# Shaping a nanobody against GroES

GroES is the co-chaperonin that caps the GroEL folding chamber. The site considered here is a patch of β-strands and adjoining loops, where charged side chains lie beside hydrophobic ones.

Target sequence: MSIRPLYDKVVVKRIEAQRTTASGIVIPDTASEKPEQGEVIATGNGRRLQDGTQVPLEVKVGDQVLFGKYAGQTVKLHGEELLVLREEDILGVVEASDAKLKKVA

Starting nanobody: QVQLQESGGGLVQPGGSLRLSCTASESISNFISMGWYRQISGKERELVARIWRLTKTPDYSDSVKGRFTITRDNTKNTVYLQMNSLKRGDTAVYYCNARRPGPYYLADIWGQGTQVTVSS

Modelled complex:
């Protein structure tokens, strides 16, 4: 059973705290707290404005994301540990193999 | 349309072993996770084991930790469940599951199930 996040919330599965080597993911050494990574498994349907308009999220299910080490809330479901983040807790989306090609195009 | 084909179920005595296989009709690198669920008669389907494409530590239910091992072979598009030290309480239909991105959450793909019976 999965969590259905609301609004601007995102559910991720944490990736172990090792740097990913061949894919080009680099954790900056200059941060006082090294960022963590996760894979997005669910998203809300967007932030709601005062006029009721929904703003879509910048992240999608399947994205690999960077976030601060202490961001979000850990949730333990039967046999599974997940992290619930707000979109604003996400520092960026990792685009390892496709990042090189997107810059050329 | 993705299809999952389970094999390896059967009848086994307590203390015995079985190895389940699940072969996908496409590359398993397309799935965010694959795993096994089971349905014990009269109960809800429950997670047994799950392997993630990026997170390297599998998930196991507490009832199978130390007895069952999930592995994958990307070249054969196959996930395995090695079931050791089987108990009568492990009797169930075992379902292969794969999950891929949907618009807001993961979309499930299920196999047909394979019966495992632990009985003397």
């Amino acid at each position: 059973m999965s969590i259905r996040p609301l609004y601007d919330k995102v559910v991720v599965k944490r990736i172990e705290a090792q740097r990913t080597t061949a894919s080009g993911i680099v954790i900056p050494d200059t941060a006082s707290e090294k960022p963590e990574q996760g894979e997005v498994i669910a998203t809300g349907n967007g932030r709601r404005l005062q006029d009721g308009t929904q703003v879509p999220l910048e992240v999608k299910v399947g994205d690999q994301v960077l976030f601060g080490k202490y961001a979000g809330q850990t949730v333990k479901l039967h046999g599974e540990e997940l992290l619930v983040l707000r979109e604003e807790d996400i520092l960026g989306v990792v685009e390892a193999s496709d990042a090189k090609l997107k810059k050329v195009a | 349309q993705v299809q999952l084909q389970e094999s390896g179920g059967g009848l086994v005595q307590p203390g015995g072993s079985l190895r389940l296989s699940c072969t996908a009709s496409e590359s398993i690198s397309n799935f965010i996770s694959m795993g096994w669920y089971r349905q014990i008669s009269g109960k809800e389907r429950e997670l047994v084991a799950r392997i993630w494409r990026l997170t390297k530590t599998p998930d196991y239910s507490d009832s199978v930790k130390g007895r069952f091992t999930i592995t994958r072979d990307n070249t054969k598009n196959t996930v395995y469940l090695q079931m050791n030290s089987l108990k009568r309480g492990d009797t169930a239909v075992y379902y292969c599951n794969a999950r891929r991105p949907g618009p807001y959450y993961l979309a499930d793909i299920w196999g047909q199930g394979t019966q495992v019976t632990v009985s003397s």

All structures and binding effects here are computed estimates that still await experimental testing. Residues are numbered sequentially along each chain, not by an antibody scheme. Each round mutates the nanobody and is compared with the incumbent, the best design so far.

## CDR1 and CDR3 on the target surface

Round 1 tries I32V+Y104R, which the calculation favors. In CDR1, V32 packs against target E39 as isoleucine did. In CDR3, Y104 lay against target G44 and N45. R104 gives up G44, keeps the backbone hydrogen bond to target T43 and adds a hydrogen bond to N45. A flexible donor may suit this polar loop, though either mutation could supply the gain. Both carry forward.

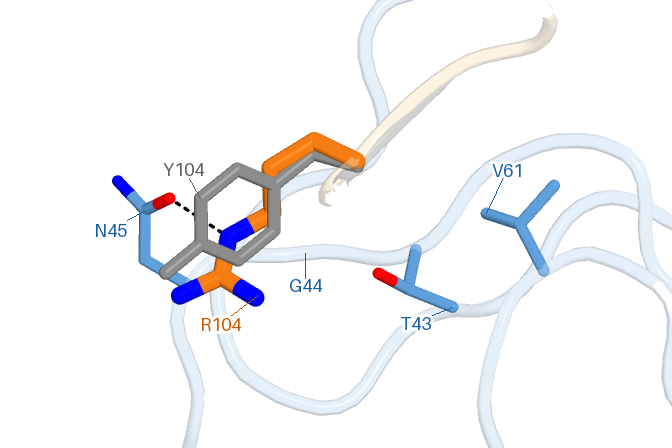
Y104R beside target T43, G44 and N45, with the old side chain gray, the new one orange and target residues blue. In every panel, a dashed line is a polar contact in that particular model; the text goes by what most predictions agree on, which may be fewer bonds.

Round 2, T57Y+P101F, is expected to hurt. In CDR2, T57 hydrogen-bonded to target E16, whereas tyrosine only rests against it. F101 retains proline's contacts with target V61 and G62 and reaches E39, but binder V32 and R53 stop packing there. The rings may cost more than they add, and the incumbent stays.

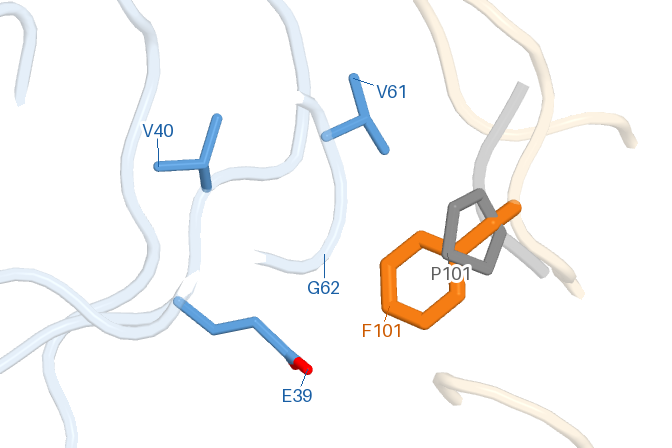
P101F near target E39, V61 and G62.

## The CDR2 tip and the CDR3 backbone

R53Q+L54F+Y105F, in round 3, is strongly disfavored by the calculation, which finds no reliable binding arrangement. In the incumbent, R53 forms a salt bridge with target E39 and a hydrogen bond to the G62 backbone. L54 nestles against target I15, E39 and Q64, and Y105 against target R4 and A42. Losing the salt bridge is a plausible cause, since glutamine is neutral.

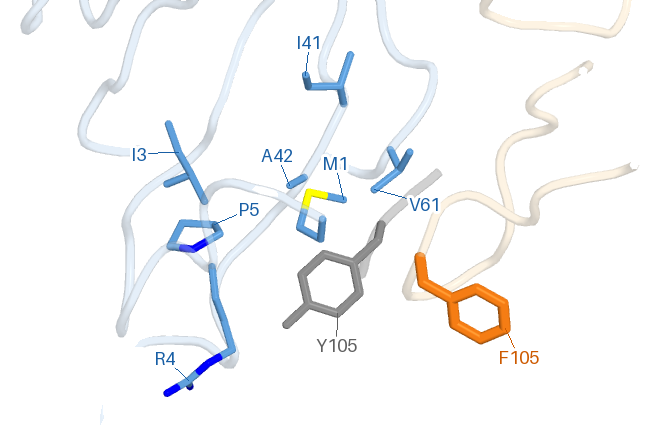
Y105F, overlaid on the incumbent's pose, near target R4, I41 and A42.

Round 4 brings T57V+G102E+R104Y, and the calculation disfavors it. Valine lacks threonine's hydroxyl, and the hydrogen bonds to target E16 disappear. E102 only grazes target V61, as glycine did, while Y104 regains target G44 but loses the hydrogen bond to N45. The lost polar contacts probably matter.

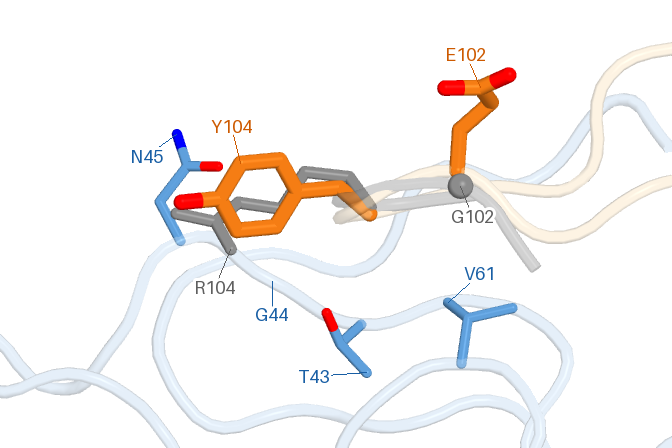
R104Y and G102E beside target T43, G44, N45 and V61.

In round 5, V32N+L54H+R104N is expected to hurt badly. The variant cannot be placed with confidence, so only the old contacts offer clues. Polar groups replace the hydrocarbon that binder positions 32 and 54 press against target E39, and asparagine shortens the reach toward target N45. Any of these could contribute.

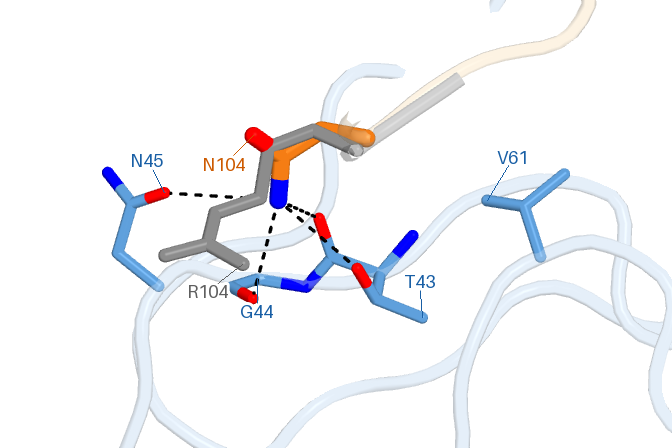
R104N near target T43, G44 and N45.

The calculation also strongly disfavors round 6, R53Y+R104F, leaving its placement uncertain. Tyrosine cannot form a salt bridge with target E39, and phenylalanine has no side-chain donor for target N45. Removing both positive charges may suit this acidic, polar surface poorly.

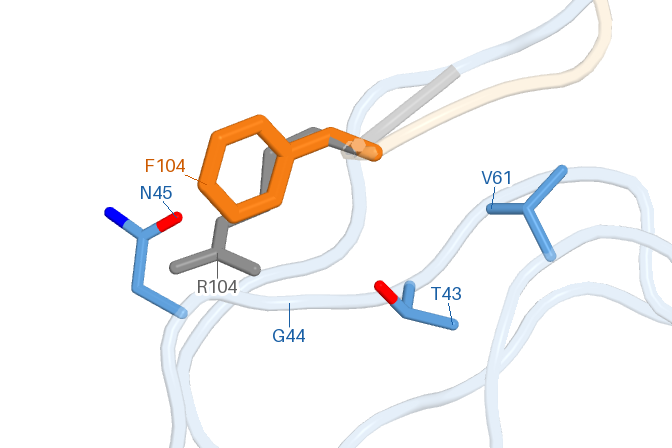
R104F near target T43, G44 and N45.

Round 7 pairs L54A+G102D, which is expected to hurt considerably and yields no dependable pose. Alanine would cover less of target I15, E39 and Q64 than leucine does. Aspartate replaces a glycine that scarcely meets the target but may let CDR3 bend.

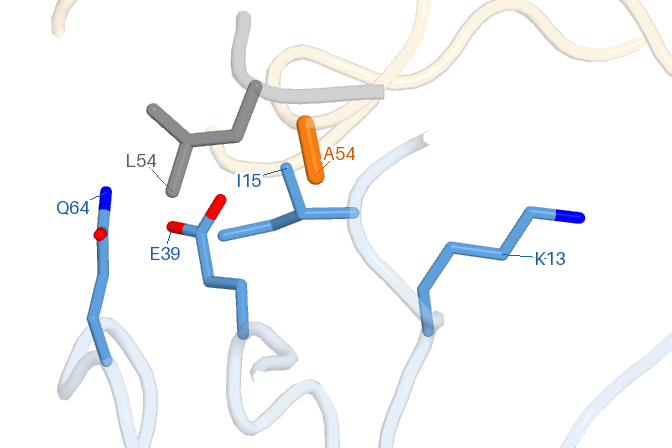
L54A among target I15, E39 and Q64.

With K56T+L106I, round 8 is heavily disfavored, and no convincing complex emerges. K56 only brushes target E16 and Q18. L106 packs against target I41 and V61 and shares a backbone hydrogen bond with I41. Isoleucine branches closer to the backbone and might disturb that fit, although K56T could also be responsible.

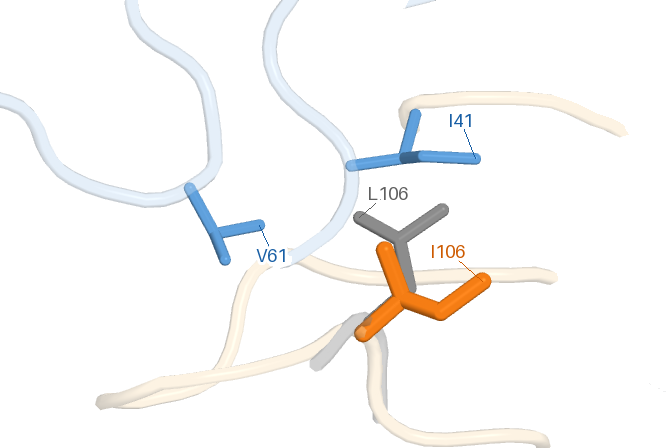
L106I beside target I41 and V61.

## CDR2 and the interface rim

Round 9 introduces L54Y+P103D+A107E, a combination expected to help. Y54 covers the same target residues as leucine: I15, E39 and Q64. A ring with a hydroxyl may suit that partly greasy, partly polar patch. In CDR3, D103 remains marginal to target T43 and V61, and position 107 still has no stable partner. The contacts do not explain the gain, but all three mutations join the incumbent.

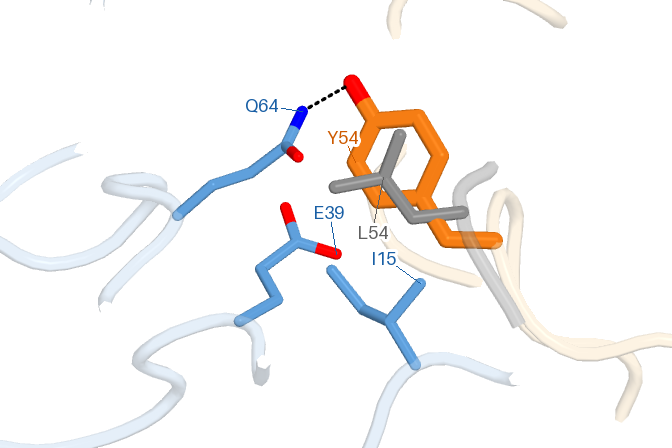
L54Y against target I15, E39 and Q64.

Round 10, R53Y+Y54N, is strongly disfavored and has no trustworthy pose. It removes the charge that pairs with target E39, along with the ring covering target I15 and Q64. As in rounds 3 and 6, replacing R53 accompanies a large predicted loss.

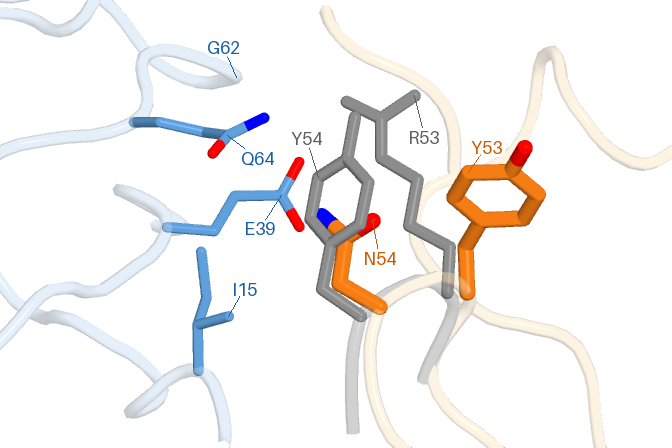
Y54N and R53Y, overlaid on the incumbent's pose, near target I15, E39, G62 and Q64.

S29Y+R50K+T55V follows in round 11 and is favored by the calculation. In CDR1, Y29 reaches K103 in the target's tail, where serine had no steady partner. K50 preserves arginine's salt bridge with target E80 and also packs against it. T55 touched target E16 and hydrogen-bonded to the R14 backbone, whereas V55 leans on target K13. Binder W52 also gains target L82. Added packing may outweigh the lost hydrogen bond, and the whole set is kept.

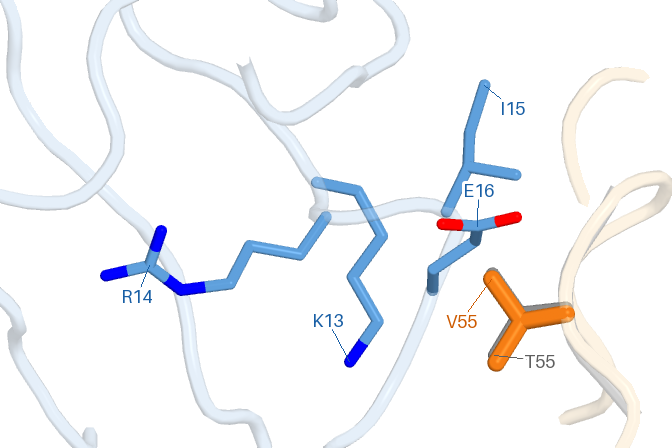
T55V beside target K13, R14, I15 and E16.

Round 12 tests K56N+R99Q, which is expected to help. K56 had come to rest against target V104, while N56 only skims target E16. In CDR3, R99 grazed target M1 and E80, and Q99 makes no lasting contact. Two positive charges leave the rim, but the contacts offer no clear reason for the gain. This becomes the incumbent.

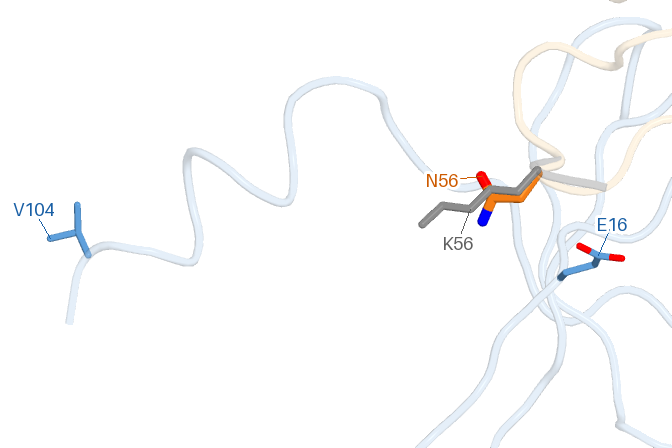
K56N near target E16 and V104.

## Packing around target E39 and I41

P101F+L106F, in round 13, is expected to hurt severely, with no reliable pose. P101 fits against target V61 and G62, and L106 meets target I41 through both side chain and backbone. Two phenyl rings may crowd this stretch, and losing proline could loosen the loop.

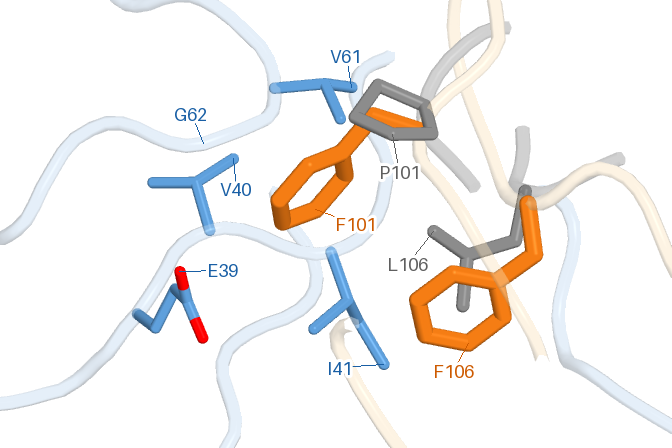
P101F and L106F near target E39, I41, V61 and G62.

Round 14 makes Y54G+G102D, which the calculation disfavors. G54 loses target E39 and Q64 and hardly reaches I15, while D102 drifts from target V61. Binder L106 also loses its backbone hydrogen bond to target I41. The pose survives without a side chain at 54, so size there cannot alone explain the larger losses earlier.

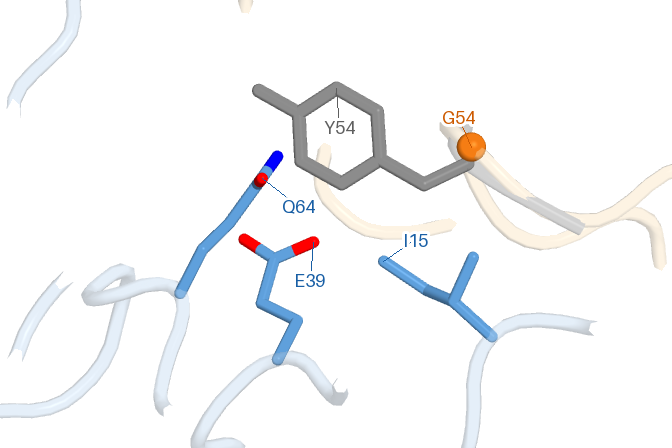
Y54G beside target I15, E39 and Q64.

In round 15, V32N+W52Q+Y54V is strongly disfavored, and its position on the target is unresolved. W52 spans target K13, I41 and L82, a largely nonpolar surface that glutamine would probably cover poorly. The other mutations alter the packing around target E39, so the cause cannot be isolated.

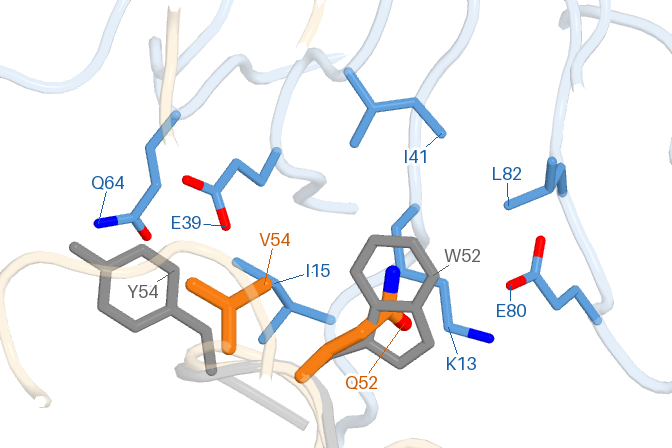
Y54V and W52Q, overlaid on the incumbent's pose, near target K13, I15, E39, I41 and L82.

Round 16, G102E+R104G, is expected to hurt. G104 keeps the backbone pairing with target T43 but loses arginine's additional hydrogen bond there and its packing on N45. E102 still scarcely meets target V61. Binder Y105 leaves target R4, and L106 loses its hydrogen bond to target I41, suggesting that CDR3 sits less securely.

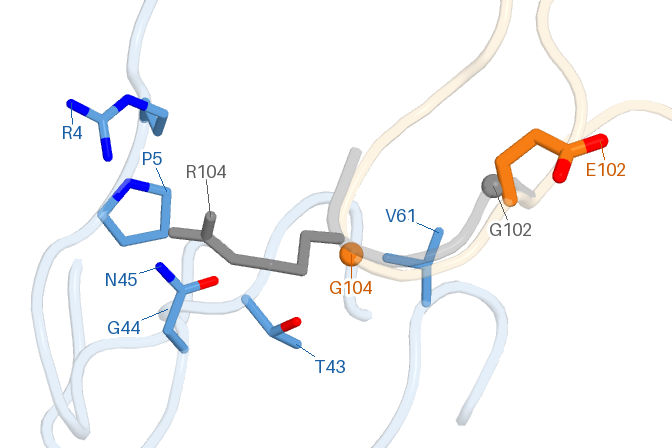
R104G and G102E near target R4, T43, N45 and V61.

## What GroES wants from a binder

The best design is the one from round 12, which is predicted to bind far better than the start, with a confidently modelled interface. It carries S29Y+I32V+R50K+L54Y+T55V+K56N+R99Q+P103D+Y104R+A107E.

Final nanobody: QVQLQESGGGLVQPGGSLRLSCTASESIYNFVSMGWYRQISGKERELVAKIWRYVNTPDYSDSVKGRFTITRDNTKNTVYLQMNSLKRGDTAVYYCNAQRPGDRYLEDIWGQGTQVTVSS

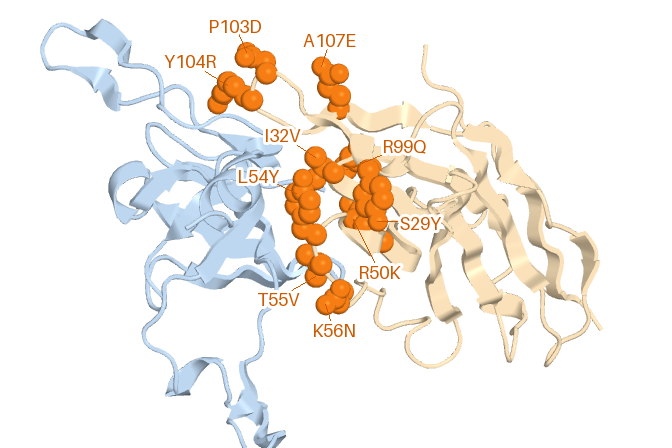
The final complex, with the target pale blue, the nanobody pale orange and the mutated side chains as orange spheres.

In CDR2, the predictions favor complementary charges around a packed center. Binder K50 pairs with target E80, R53 with target E39, and D59 with target K13, while T57 hydrogen-bonds to target E16. Binder W52 covers target K13, I41 and L82, and leucine or tyrosine at 54 covers target I15, E39 and Q64. Valines at binder positions 32 and 55 add compact packing.

In CDR3, they favor preserving the backbone hydrogen bonds from binder 104 and 106 to target T43 and I41. The preferred side chains are proline at 101, a long donor such as arginine at 104, tyrosine at 105 and leucine at 106.

The predictions argue against replacing binder R53, T57, W52 or L106, and against asparagine at 32, phenylalanine at 101 or an acid at 102. Because every mutation came with others, these preferences are inferences from combinations.